# A nanobody against a MIP18 family-like protein, side chain by side chain

The surface this nanobody covered was a patchwork of loops and helices, with prolines and aromatic rings lying among acidic side chains. It belonged to a MIP18 family-like domain-containing protein from Bacteroidales. All structures and binding effects here were computed, and would need experiments to confirm them.

Target sequence: MTQEEKTKIEEKIVDVLKTVYDPEIPVNIYDLGMIYKIDVDDKGNLDMDMTFTAPSCPAADFILEDVRTKVESVEGVKSANINLVFEPAWDQSMMSEEARVELGFE

Starting nanobody: QVQLQESGGGLVQAGGSLRLSCAASGYTDSAYFEGWYRQAPGKEREFVAAIFWDGITYYADSVKGRFTISRDNAKNTVYLQMNSLKPEDTAVYYCAAIVYGGGYRIYWGQGTQVTVSS

The predicted pose of the binder on its target:
């Protein structure tokens, strides 16, 4: 597929990630800074790195399954590999400024 | 417009119980989740409990085994049953909902005071 097609697929992936929310810090996981990598290959295989705000997130299995379901629903995505990574460790500075203001961290 | 209204706060002795309610209006479809948060004087707002659209629940470690979140979909109301209350549970309790309406957005209630005396 073309680079333009990959970019459109990546944009749709970001859109669905913005519909997944962390209950401990109630911001969508993309604006929370939980997504470290999004790669789509020429065949529509997604390779994505994501993290959690704490190593022992009680909602981790739920969030991972919701992410998998939603990114696999994107037209042009043939498969999804979601890697759970903790390097670098997440911290509040990874949040978008808009998210920080909405939560009252300022 | 989406509105959340908390009730059920008050003064209670340590070891006592309270039940908070969060009545929602302005949406009738399931929220992505509803949750309870609390803020004590001089502290940041912290997570207490959440219930997702499929009924799965999550709790902060500090309240596990003592607090229970539940939802009555017919009344569009979320509850927080608080048992074995401690002075450390003293805070303003807020409910929140993540609701779809042209994009997912968080909505907050106004808060209800819970005071646990020893």
């Amino acid at each position: 597929m073309t680079q333009e097609e990959k970019t459109k697929i990546e944009e749709k992936i970001v859109d669905v990630l913005k519909t997944v929310y962390d209950p401990e810090i109630p911001v969508n996981i993309y604006d929370l800074g939980m997504i470290y990598k999004i790669d789509v290959d020429d065949k529509g295989n997604l390779d994505m790195d994501m993290t959690f705000t704490a190593p022992s997130c009680p909602a981790a299995d739920f969030i991972l399954e919701d992410v998998r379901t939603k990114v696999e629903s994107v037209e042009g995505v043939k498969s999804a590999n979601i890697n759970l990574v903790f390097e670098p460790a997440w911290d509040q500075s990874m949040m978008s400024e808009e998210a920080r203001v909405e939560l009252g961290f300022e | 417009q989406v509105q959340l209204q908390e009730s059920g706060g008050g003064l209670v002795q340590a070891g006592g119980s309270l039940r908070l309610s969060c009545a929602a209006s302005g949406y009738t479809d399931s929220a992505y989740f509803e949750g309870w948060y609390r803020q004590a004087p001089g502290k940041e707002r912290e997570f207490v409990a959440a219930i997702f659209w499929d009924g799965i629940t999550y709790y902060a470690d500090s309240v596990k085994g003592r607090f229970t979140i539940s939802r009555d979909n017919a009344k569009n109301t979320v509850y927080l049953q608080m048992n074995s209350l401690k002075p450390e549970d003293t805070a303003v309790y807020y409910c929140a909902a993540i609701v779809y309406g042209g994009g997912y957005r968080i909505y907050w209630g106004q808060g209800t005071q819970v005071t646990v005396s020893s």

Numbering ran sequentially along each chain, without an antibody numbering scheme. In the starting model, the nanobody's framework and all three of its binding loops, the CDRs, met the target loop from V20 to P26. CDR2 also reached target P58, A59 and F62. A script chose the substitutions, building each candidate on the best design so far.

## The aromatic side chains of the CDRs

The first candidate combined Y32F and F33M in CDR1, and predicted affinity fell sharply as a result. Binder Y32 had rested against target V20 and Y21 and hydrogen-bonded to D66, while binder F33 had covered target Y21, D22, P23 and P26. The pair removed a hydroxyl and a flat ring, and either loss may have mattered. No reliable bound structure emerged, and the starting design stayed.

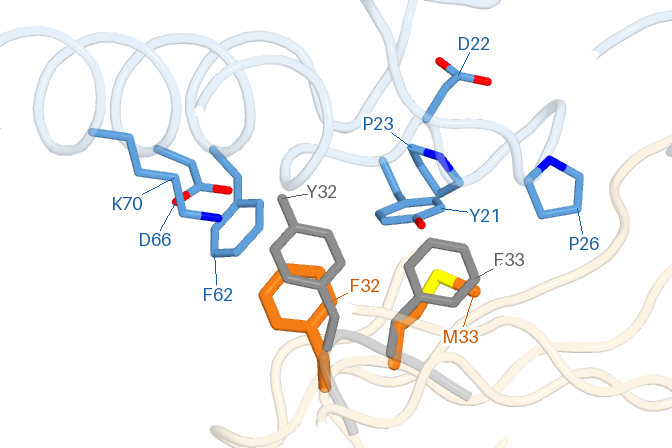
Y32F and F33M near target Y21, P23 and D66, with old side chains in gray, new ones in orange and target residues in blue. Each close-up shows one of several predicted models, with close polar atoms joined by dashes; a bond that most other predictions lack is treated as absent in the text.

With F33L and Y58W in place, the nanobody was predicted to bind more loosely. Binder L33 kept only target P23, and W58 in CDR2 held target P58 and A59 but lost F62. Elsewhere, binder I56 picked up target F62, and binder Y32 lost target V20. Thinner coverage of the target loop plausibly contributed, and the pair was dropped.

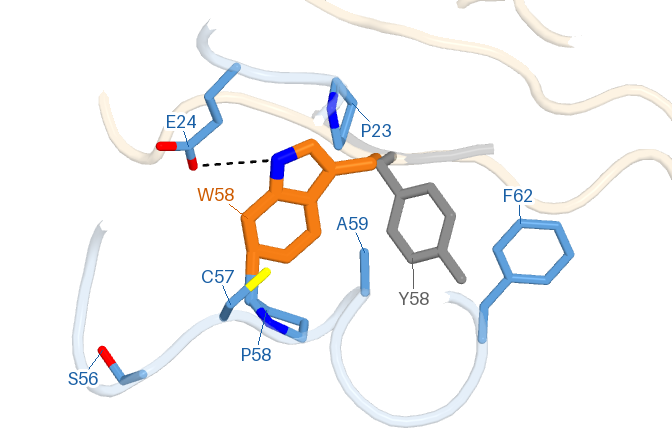
Y58W beside target P58, A59 and F62.

For predicted binding, Y58K with Y104F was highly detrimental. Lysine put a flexible, charged chain where a ring had met the nonpolar target residues P58, A59 and F62. Binder Y104, in CDR3, had touched target T19 and Y21 and hydrogen-bonded to Y21 through its own backbone, which phenylalanine could in principle still do. Lysine therefore seemed the likelier problem, though the modelled complex was too uncertain to tell.

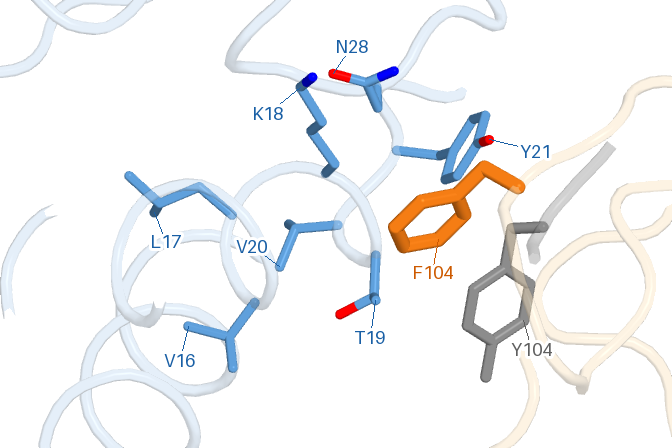
Y104F laid onto the earlier design's pose, near target T19 and Y21.

The modelled interaction between the target and the Y32W, I106L variant suffered badly. Tryptophan added bulk and removed the hydroxyl that had bonded to target D66. Leucine moved the branch point of a CDR3 side chain lying against target P26 and E102. Without a dependable structure, neither new fit could be judged.

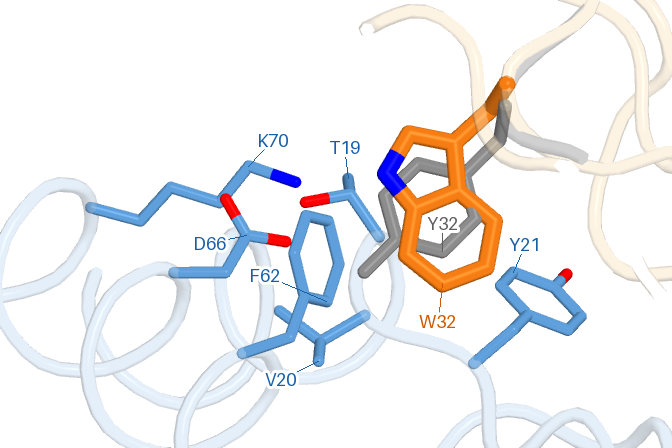
Y32W laid onto the earlier design's pose, near target V20, Y21 and D66.

Per the model, F33Y with I98H probably impaired recognition severely, leaving the binding position unresolved. The first substitution added a hydroxyl to the ring over the target loop. The second put a polar histidine where CDR3's isoleucine had leaned on target Y21. Losing that hydrophobic contact may have been costly, but this candidate could not separate the two effects.

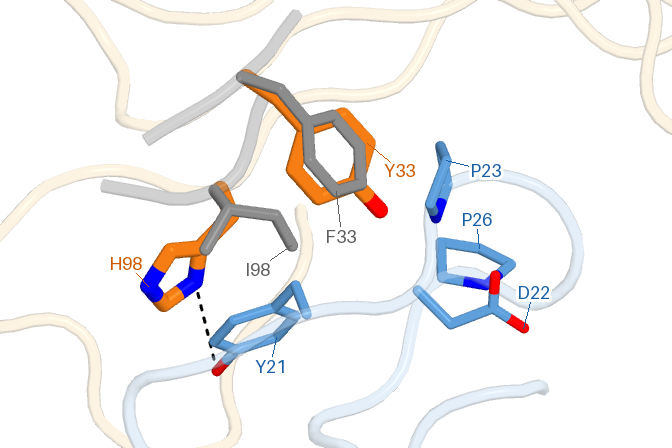
F33Y and I98H beside target Y21, D22, P23 and P26.

As a result of Y32I alone, computed affinity dropped steeply. The new contacts could not be established, but here the loss belonged to a single substitution. Isoleucine is hydrophobic, so nonpolar character alone apparently did not suffice beside target V20 and Y21. The position seemed to need tyrosine's ring, its bond to target D66, or both.

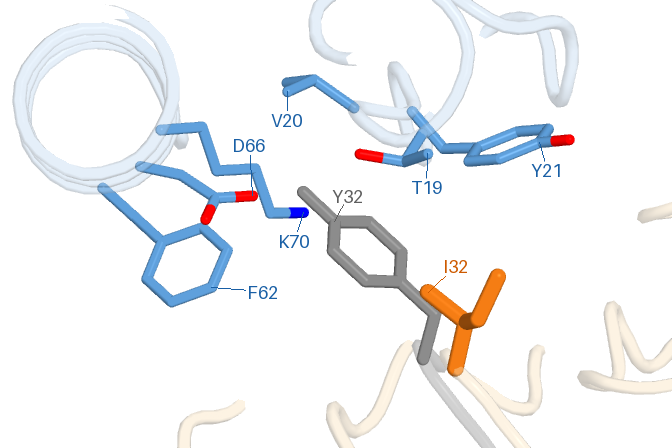
Y32I near target V20, Y21 and D66.

## CDR2 and CDR3 around the target's rings

The starting nanobody was still the best design so far. Once it carried W53R and I106Y, it was expected to bind far more loosely, with no trustworthy placement on the target. Binder W53 had only grazed target F62, and arginine introduced a charge there. Tyrosine at binder position 106 may have crowded target P26 and E102, though either substitution could have been responsible.

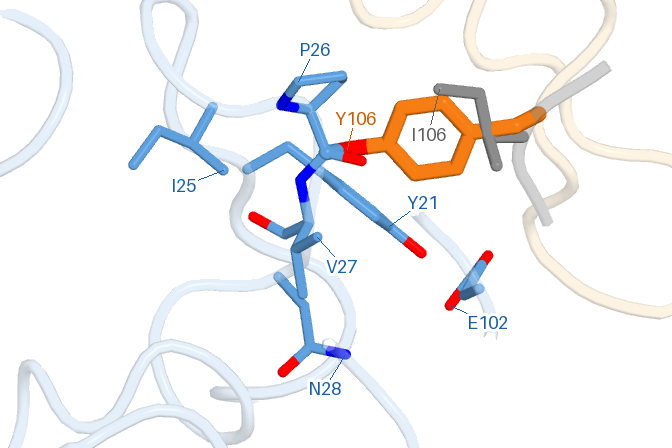
I106Y beside target P26 and E102.

The combination of F52L and I98F was strongly detrimental to predicted binding. Binder F52 had bridged target P23 and F62, a span that the shorter leucine might not cover. Phenylalanine at binder position 98 required more room than isoleucine against target Y21. Both explanations remained guesses, since no credible complex was obtained.

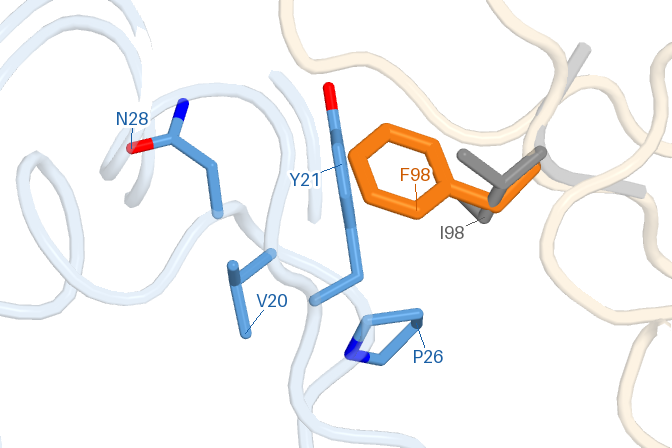
I98F laid onto the earlier design's pose, near target Y21 and P26.

With I98V and I106R, the computed interaction suffered heavily, and the nanobody's orientation became uncertain. Valine trimmed a carbon from the side chain touching target Y21. Arginine might have paired with target E102, but it also put a long, charged chain beside target P26. A nearby opposite charge was evidently no guarantee of a gain.

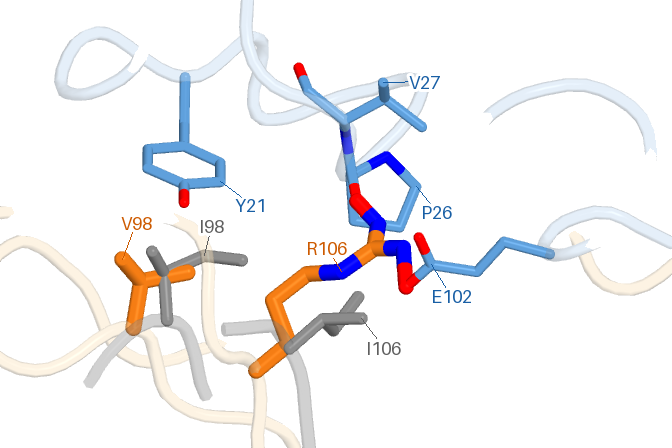
I106R and I98V near target Y21, P26 and E102.

## CDR1 and its partners along the target loop

According to the model, Y32Q with Y104K probably weakened recognition a great deal. Both binder tyrosines had lain against target Y21. Glutamine and lysine can form hydrogen bonds, but neither offers a broad, rigid face, which may be why no convincing bound arrangement was found.

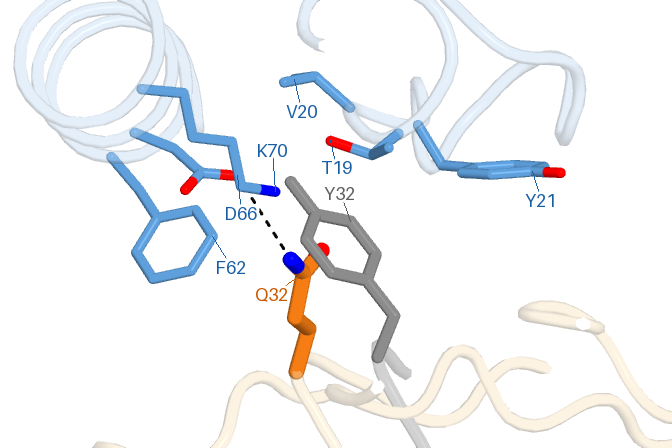
Y32Q near target V20, Y21 and D66.

Following Y32F and F52Y, predicted affinity decreased sharply, and the new contacts were unreadable. One hydroxyl vanished from beside target D66, and another appeared on the ring between target P23 and F62. Both candidates containing Y32F had now fared badly, suggesting that the D66 bond mattered, although neither tested it alone. The starting design remained in place.

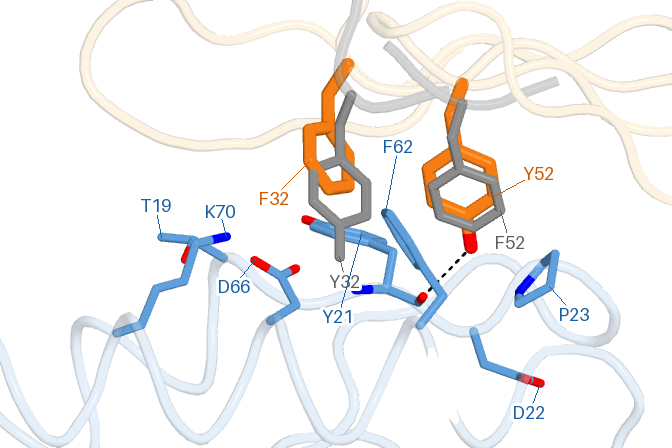
F52Y and Y32F among target Y21, P23, F62 and D66.

The predicted interaction between the target and the F33Y, A50V variant benefited. Binder Y33 still covered target Y21, D22 and P23, and although it lost P26 in this model, it gained a hydrogen bond to the backbone of D22. In CDR2, V50 settled against target P23, which alanine had scarcely reached, and binder I56 gained contact with target F62.

The new bond and the fuller packing could both have helped. Since F33Y had also appeared with I98H, that earlier loss now pointed more toward the histidine. This candidate became the best design so far.

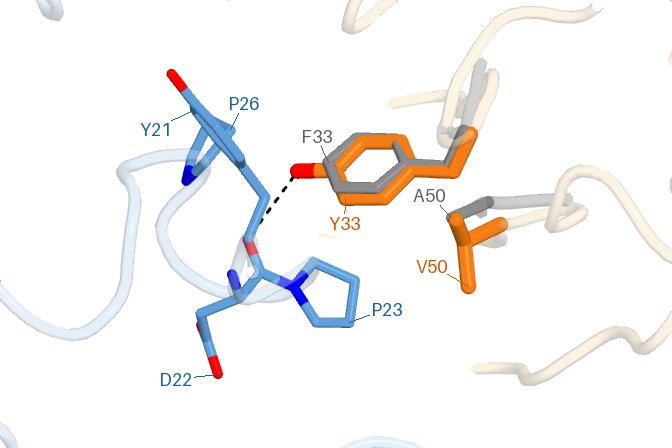
F33Y and A50V beside target Y21, D22, P23 and P26.

Added to that design, Y32D and Y59W probably impaired recognition greatly, according to a model that could no longer place the nanobody reliably. Aspartate removed the ring lying against target V20, Y21 and D66, and its negative charge may have repelled D66. Binder Y59 had only brushed target P58, so its contacts said little about tryptophan's role. Neither substitution was kept.

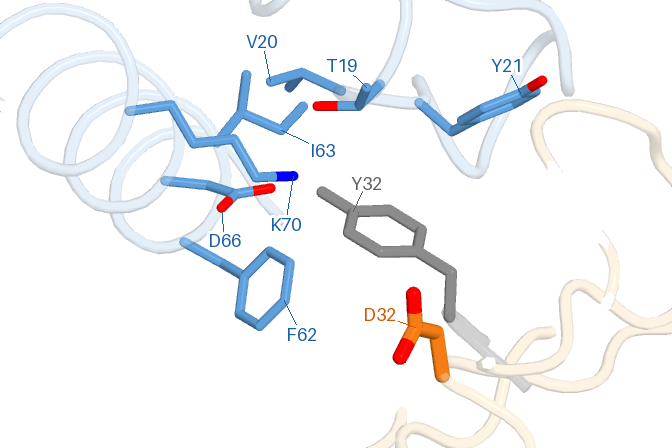
Y32D near target V20, Y21 and D66.

## CDR3 beside target P26 and E102

As a result of I106T, predicted affinity increased. In the best design so far, binder I106 had contacted only target P26. Threonine preserved that packing and added hydrogen bonds to the P26 backbone and to target E102, while binder F52 gained contact with target I63.

Threonine branches at the same carbon as isoleucine but is smaller and carries a hydroxyl, which plausibly suited this partly polar spot. Leucine, tyrosine and arginine, each tried alongside another substitution, had lacked that compact shape. I106T was carried forward with F33Y and A50V.

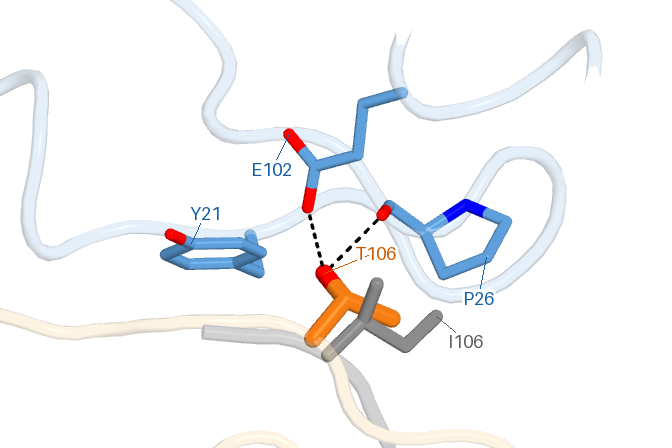
I106T beside target Y21, P26 and E102.

## CDR2 beside target F62

Once D54L was introduced, the nanobody was predicted to bind much more loosely. Binder D54 had hardly touched target F62, and leucine might have seemed a natural partner for that ring, yet no reliable complex resulted. The contacts did not explain the loss. One possibility was that the CDR2 turn needed a small polar residue to hold its shape. The aspartate stayed.

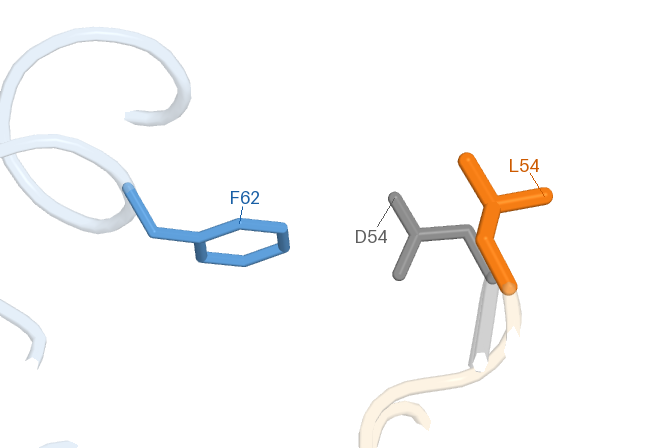
D54L laid onto the earlier design's pose, beside target F62.

As far as predicted binding went, D54N with I56N was beneficial, and both were kept. Binder N54 now lay against target F62, while N56 largely gave up isoleucine's contact with the same ring. Asparagine retains aspartate's size and polarity without its charge, so it may have preserved the turn while approaching a nonpolar surface more easily. Neither substitution was tested alone, so the gain belonged to the pair.

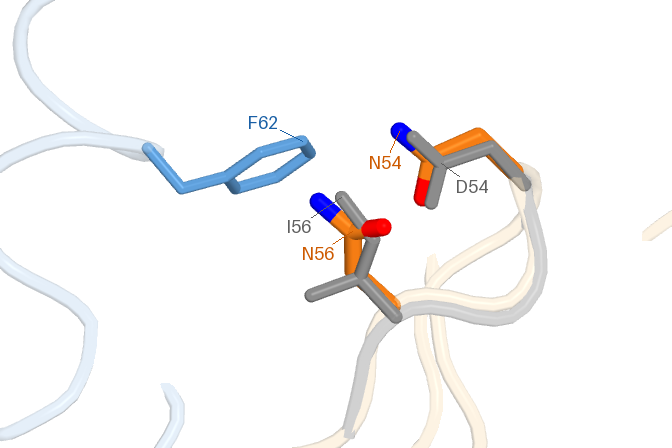
D54N and I56N beside target F62.

## The interface as a whole

The best design overall carried F33Y, A50V, D54N, I56N and I106T. It was predicted to bind far better than the starting nanobody, with a confidently modelled interface in which binder Y33 also touched target P26.

Final nanobody: QVQLQESGGGLVQAGGSLRLSCAASGYTDSAYYEGWYRQAPGKEREFVAVIFWNGNTYYADSVKGRFTISRDNAKNTVYLQMNSLKPEDTAVYYCAAIVYGGGYRTYWGQGTQVTVSS

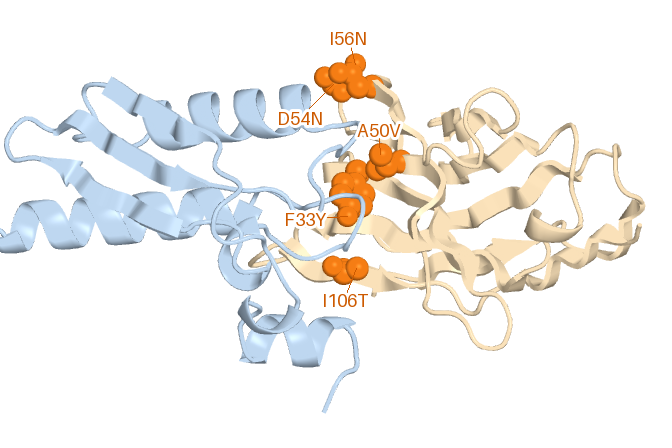
The final complex, with the target in pale blue, the binder in pale orange and side chains that differ from the start as orange spheres.

The predictions favored a binder that surrounded the target's V20 to P26 loop with aromatic side chains. Binder Y32 and Y33 combined ring packing with hydrogen bonds to target D66 and the D22 backbone, respectively. Binder I98 and Y104 held target Y21, V50 met target P23, and F52 and Y58 extended coverage around target F62. The framework's Y37, F47 and W108 also touched the loop but were never varied.

Small, neutral, polar side chains were favored elsewhere on the binder: threonine at 106, and asparagines together at 54 and 56. The clearest things to avoid were replacing Y32 and putting leucine at 54. On the weaker evidence of paired substitutions, the predictions also favored keeping F52, Y58, I98 and Y104, retaining a ring at 33, and avoiding long or bulky side chains at 106.